Engineer: The target is a nodulation protein from the Sinorhizobium/Ensifer group, or possibly one domain of it.

Its sequence is: MSLVRVGRARLAMALPQCRKQLLSVKSRELDDLFEAYALAAEALERFALEEPQQADLTAEYRDICAGIETEVLQLLGQRDGTVNGA

The starting nanobody is: EVQLVESGGGLVQPGGSLRLSCAASGFTETILSESWVRQAPGKGLEWIGRILVGGSTRYNPSLKSLVTISRDNSKNTLYLQMNSLRAEDTATYYCATLAIDPDGNTTDYWGQGTTVTVSS

Modelled complex:
Amino acid sequence: MSLVRVGRARLAMALPQCRKQLLSVKSRELDDLFEAYALAAEALERFALEEPQQADLTAEYRDICAGIETEVLQLLGQRDGTVNGA
Amino acid sequence: EVQLVESGGGLVQPGGSLRLSCAASGFTETILSESWVRQAPGKGLEWIGRILVGGSTRYNPSLKSLVTISRDNSKNTLYLQMNSLRAEDTATYYCATLAIDPDGNTTDYWGQGTTVTVSS
Repeated sequence: MSLVRVGRARLAMALPQCRKQLLSVKSRELDDLFEAYALAAEALERFALEEPQQADLTAEYRDICAGIETEVLQLLGQRDGTVNGA
Repeated sequence: EVQLVESGGGLVQPGGSLRLSCAASGFTETILSESWVRQAPGKGLEWIGRILVGGSTRYNPSLKSLVTISRDNSKNTLYLQMNSLRAEDTATYYCATLAIDPDGNTTDYWGQGTTVTVSS
């Protein structure tokens, strides 16, 4: 299972308003963010579940995941016509 | 090889402004977060702020009005703009990058730092 595929699926669940666009878009920039999201989200889940005393790490990775979500939304908005024209 | 290279430090007069740069190269890992941290002589580390992979910034509330973090994506370079410099801003300034590999291992890379001296 590629990390790009995993990250795409996780983002589609986190951003349901963009689900159809996320599942069909083809972009190298987005593929890199999908991979980063897959890795960061899995780390966040580990920190949040394993150790309540890991509050600082949980907060850090939550912020990273939110940052990737924001960048994905920006790129989808910028590429709206380009993605549809592929 | 991973390298983080800070530049732009040096001697500056009080009241001046300075822009520090951090050029990142050699990464095969995914960069998640980039930060600026400083250490004044005889003091501990003071976090300045960071920019996340998605572009979101967060600052030390004590410094927010005095500094701005930005990134030039075309140069893969992080910047720290500092204004109204005072003697207490004399410090070694570091950039730090949190990276993650495909196996989920995280590494916190640090540059060697650039020294800023604010003196008349």

Where do they meet?

Analyst: On the target's helices. All structures and outcomes here are computed, so they are plausible but unmeasured. Numbering is sequential along each chain. Binder L32 in CDR1, L52 and V53 in CDR2, and L98, I100 and T106 in CDR3 cover target A36, L39, Y61, I64 and I68. Binder R50 and R58 form salt bridges with target D63.

Engineer: What do V53->W and S56->F do in CDR2?

Analyst: V53 rests on target I68, while S56 has no stable partner. The modelled interaction stays about the same. F56 meets target G67, T70 and E71, but W53 loses I68 and only grazes D32 and E71. Gain and loss may cancel, and neither edit is kept.

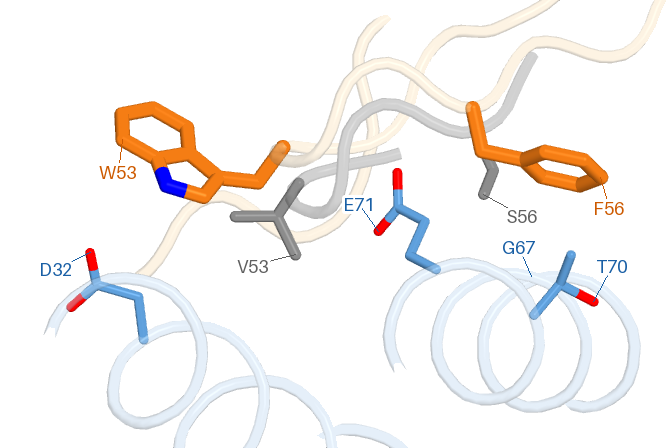
V53->W and S56->F near target D32, G67, T70 and E71, with the old binder overlaid on the new pose, old side chains gray, new ones orange and target residues blue. Throughout, dashed lines are the polar contacts of just the one model drawn; some don't hold up in repeat predictions, and the text doesn't count them.

Engineer: And P102->Y with T106->P in CDR3?

Analyst: P102 skims target L39, and T106 lies against Y61. The modelled interaction gets much stronger, making this the running best. Y102 reaches target L3, and P106 sits on F47. The tyrosine probably adds buried surface while the proline steadies the loop, though their contributions can't be separated here.

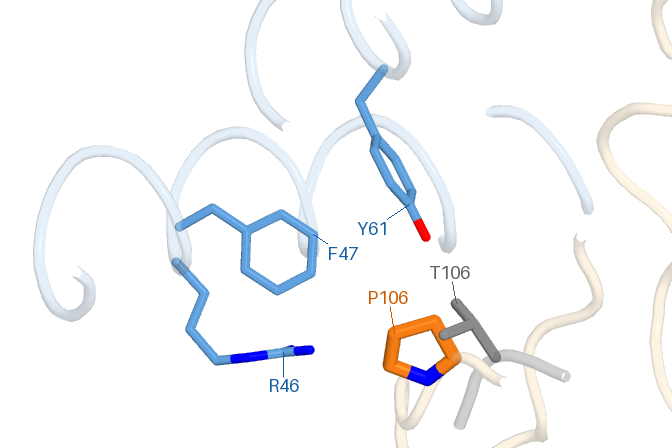
T106->P beside target R46, F47 and Y61.

Engineer: What about P106->I?

Analyst: Replacing the proline that sits on target F47 makes the modelled interaction far weaker, so P106 stays. No reliable pose emerges. Isoleucine is also nonpolar, which suggests that proline's ring shape or backbone constraint is what counts.

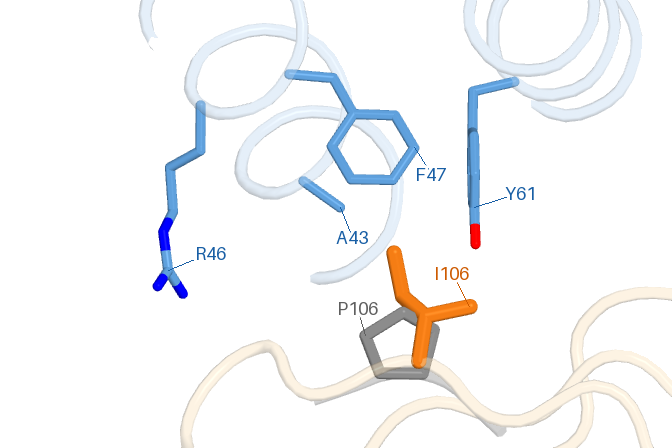
P106->I with target A43, R46, F47 and Y61.

Engineer: How do S56->D and Y102->N fare?

Analyst: S56 brushes target G67 and T70, and Y102 leans on L3. The modelled interaction weakens, and both edits are dropped. D56 and N102 make only glancing contacts, and binder P106 loses target F47. Removing the aromatic ring may loosen CDR3, though aspartate near target E71 could also be repelled.

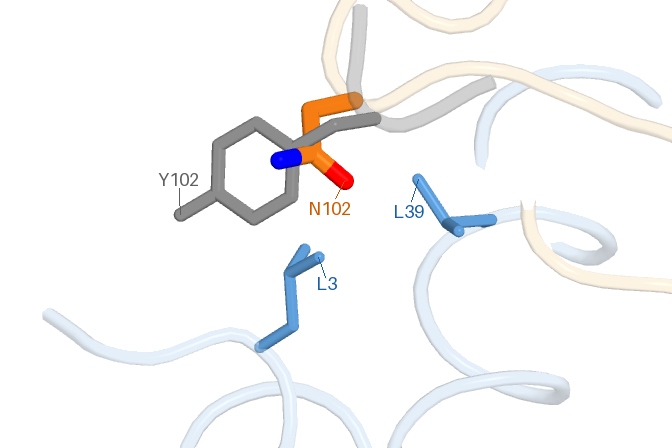
Y102->N near target L3 and L39.

Engineer: Suppose L32->Y comes with L98->N?

Analyst: L32 touches target A40, Y61 and I64, while L98 touches E60 and Y61. This design has a much weaker modelled interaction and is set aside. Its pose is uncertain, so contacts can't explain it. Tyrosine may crowd the site, or asparagine may be too polar against the target's aromatic ring.

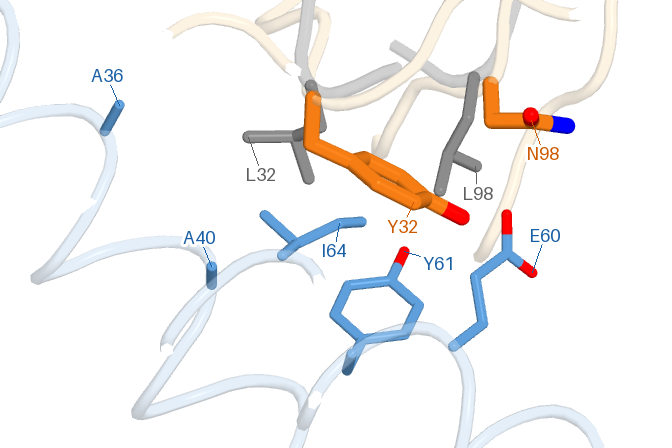
L32->Y and L98->N laid onto the earlier design's pose, with target A36, A40, E60, Y61 and I64.

Engineer: What comes of T30->V in CDR1 with V53->I?

Analyst: T30 lies on target A36 and L39, and V53 on A36 and I68. The modelled interaction strengthens greatly, giving a new running best. V30 keeps the same partners, I53 rests on target I68, and binder Y102 gains target E35. The contacts change too little to explain the gain. Swapping a hydroxyl for a methyl at 30 and adding a carbon at 53 could each suit this nonpolar surface.

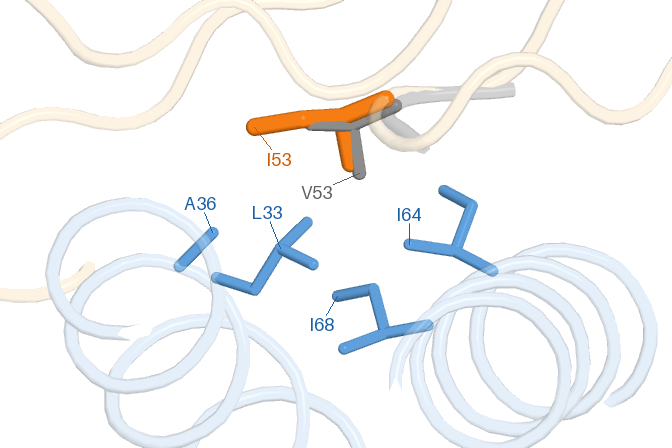
V53->I among target L33, A36, I64 and I68.

Engineer: And S33->F with Y102->H?

Analyst: Binder S33 hardly reaches target I64, while Y102 covers L3, E35 and L39. The modelled interaction becomes far weaker, so neither edit stays. H102 keeps target L3 and hydrogen-bonds to E35 but loses L39. F33 settles on target I64 as binder L32 loses it. The phenylalanine may displace its neighbour, or histidine may bury too little.

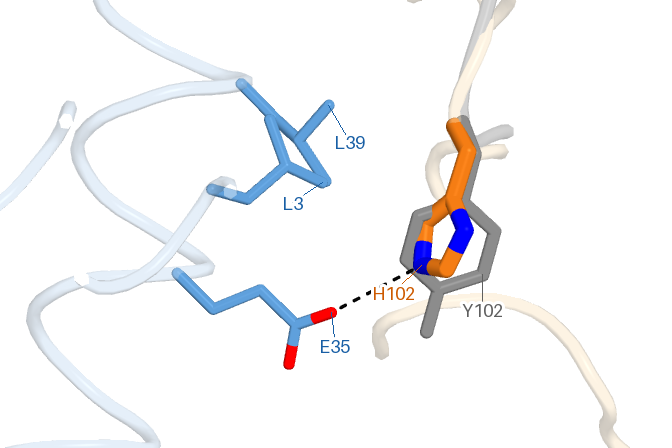
Y102->H beside target L3, E35 and L39.

Engineer: What does L52->N do alone?

Analyst: L52 presses against target D63 and I64. With asparagine, the modelled interaction is much weaker, and leucine is retained. N52 only brushes those residues, so the likely cost is lost nonpolar packing.

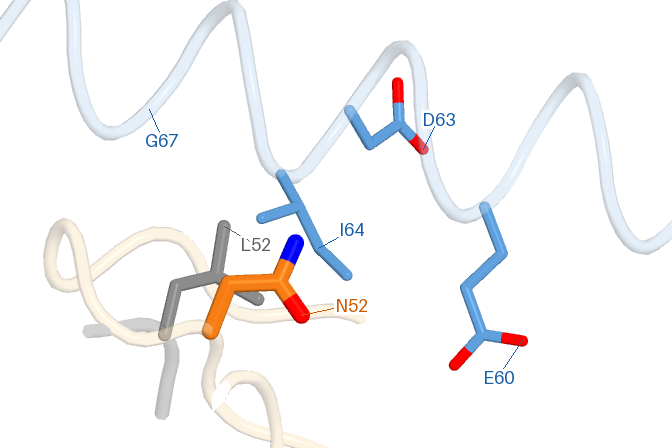
L52->N with target E60, D63, I64 and G67.

Engineer: How about R50->H and L98->V?

Analyst: R50 pairs with target D63, and L98 rests on Y61. The modelled interaction gets weaker, leaving the running best unchanged. V98 still touches target Y61, but H50 has no lasting contact. The lost salt bridge is a plausible cause, since histidine is shorter and mostly uncharged, though the smaller valine may contribute.

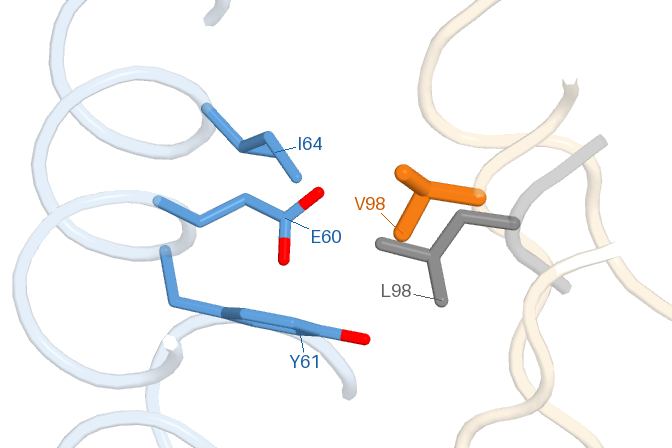
L98->V near target E60, Y61 and I64.

Engineer: What happens with D108->Y in CDR3?

Analyst: D108 has no regular target partner. The modelled interaction is essentially unchanged, and the edit isn't carried forward. Y108 contacts target L57 and hydrogen-bonds to E60, but binder R50 loses its salt bridge and V30 loses target A36. The new contacts seem to be traded for existing ones.

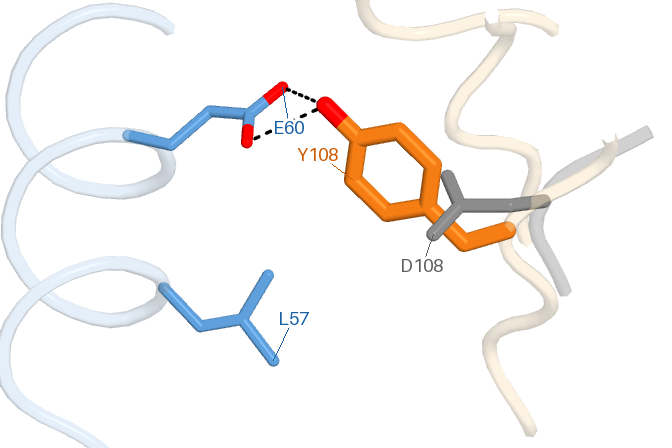
D108->Y beside target L57 and E60.

Engineer: And L52->N together with G54->H?

Analyst: L52 lies on target D63 and I64, while G54 just skims L33 and E71. A far weaker modelled interaction rules the pair out. N52 hydrogen-bonds to target D63 and touches I64, and H54 meets I64 and G67. Apparently these contacts can't replace the leucine's, and losing glycine may also strain the turn.

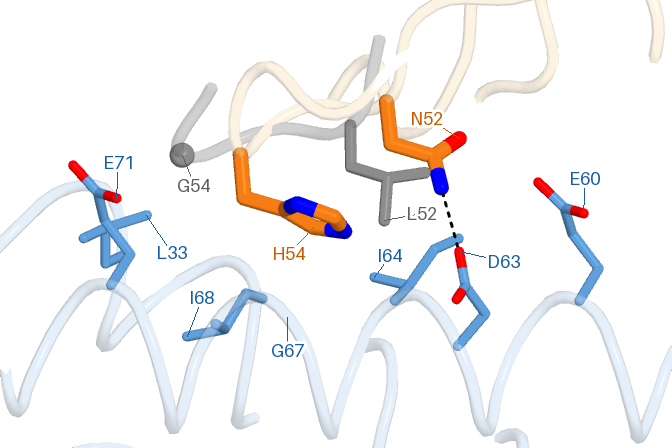
L52->N and G54->H with target D63, I64, G67 and E71.

Engineer: What does R58->K change in CDR2?

Analyst: R58 both lies against target D63 and forms a salt bridge with it. The modelled interaction gets stronger, and this becomes the running best. K58 keeps the bridge, binder L52 shifts from target D63 to G67 and E71, and binder L32 gains target A36. The slimmer cation may give CDR2 room to settle.

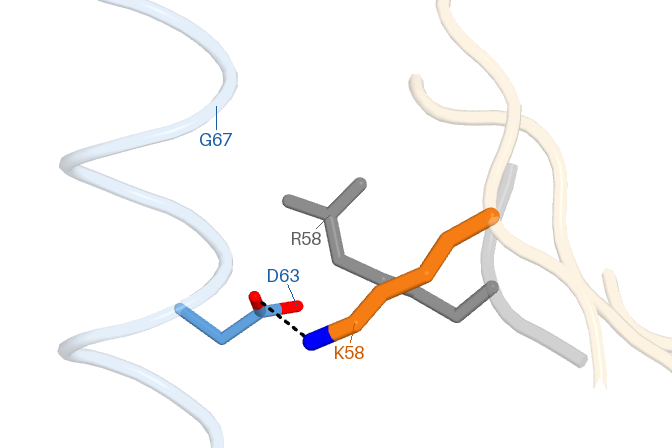
R58->K near target D63 and G67.

Engineer: How do R50->P and S56->M compare?

Analyst: R50 bridges to target D63, and S56 now hydrogen-bonds to E71 through backbone and side chain. The modelled interaction weakens sharply, so both are discarded. P50 makes no stable contact, and M56 merely grazes target G67. Either lost polar anchor could matter, and proline may distort the strand.

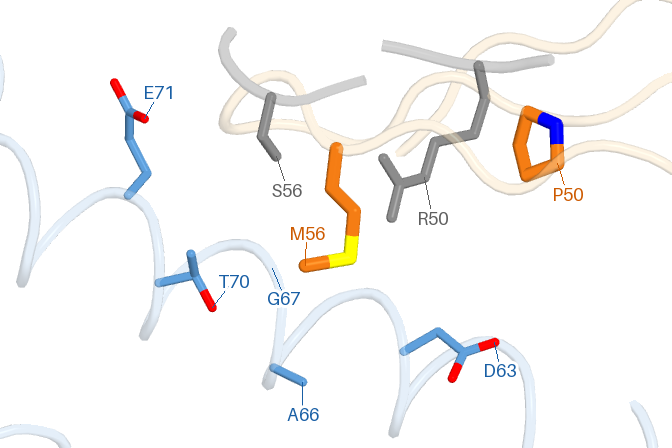
R50->P and S56->M with target D63, A66, G67, T70 and E71.

Engineer: What about L52->H?

Analyst: L52 spans target I64, G67 and E71. Histidine makes the modelled interaction much weaker and isn't kept. H52 contacts target D63 and I64, but binder G54, G55 and S56 lose their backbone hydrogen bonds to target E71. As with asparagine, a more polar side chain seems to fit poorly, here perhaps unseating the turn.

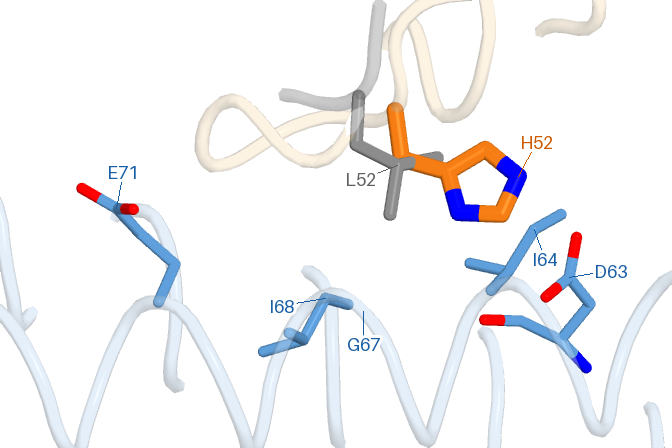
L52->H among target D63, I64, G67, I68 and E71.

Engineer: And L32->F with I53->R?

Analyst: L32 sits on target A36, Y61 and I64, and I53 on L33, A36 and I68. The modelled interaction comes out far weaker, and the running best stands. There is no dependable pose to read. A bulky ring, or a charge on a nonpolar patch, could be responsible.

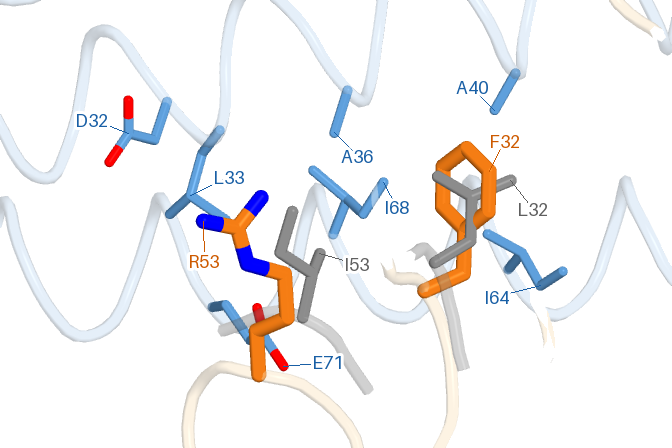
L32->F and I53->R near target L33, A36, A40, I64 and I68.

Engineer: What of L32->M with I53->D?

Analyst: These replace the same residues on the same nonpolar patch. The modelled interaction gets much weaker, and neither is adopted. M32 keeps leucine's partners and adds target A40, whereas D53 retains only faint contact with target L33. That points to the cost of burying aspartate, although the edit isn't isolated.

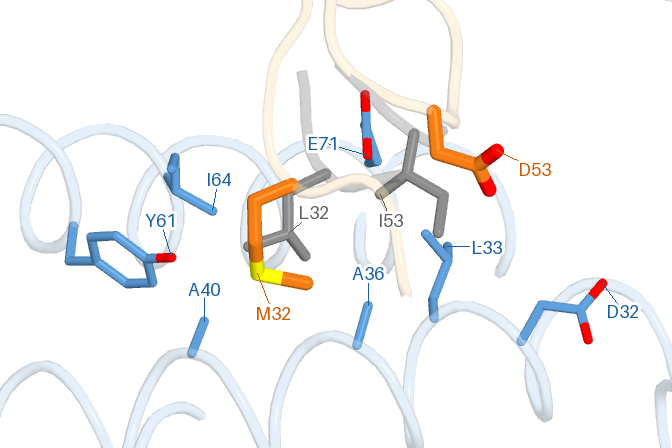
L32->M and I53->D with target L33, A36, A40, Y61 and I64.

Engineer: Which design is best overall?

Analyst: The one carrying T30->V, V53->I, R58->K, P102->Y and T106->P, whose modelled interaction is far stronger than the starting design's and whose pose is confidently predicted.

Its sequence is: EVQLVESGGGLVQPGGSLRLSCAASGFTEVILSESWVRQAPGKGLEWIGRILIGGSTKYNPSLKSLVTISRDNSKNTLYLQMNSLRAEDTATYYCATLAIDYDGNPTDYWGQGTTVTVSS

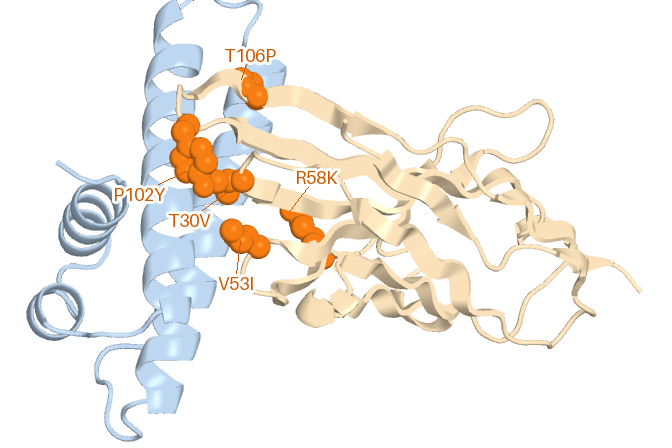
The whole final complex, with the target pale blue, the binder pale orange and side chains that differ from the start as orange spheres.

Engineer: So what does this target want from a binder?

Analyst: The predictions favor medium-sized aliphatic side chains at binder V30, L32, L52, I53, L98 and I100, covering the target's nonpolar face around A36, L39, Y61, I64 and I68. Beside it, they favor positive R50 and K58 against target D63, and a small-residue turn, G54 to S56, hydrogen-bonding to target E71. In CDR3, they favor tyrosine at 102 against target L3 and E35 and proline at 106 against F47, with the G104 backbone bonding to target R46.

They disfavor polar replacements at binder 52 and isoleucine at 106. Paired edits also caution against aromatic bulk at 32 or 33, charge at 53, and giving up R50 or Y102. Extra contacts at the edge bring no predicted benefit when established ones are lost in exchange.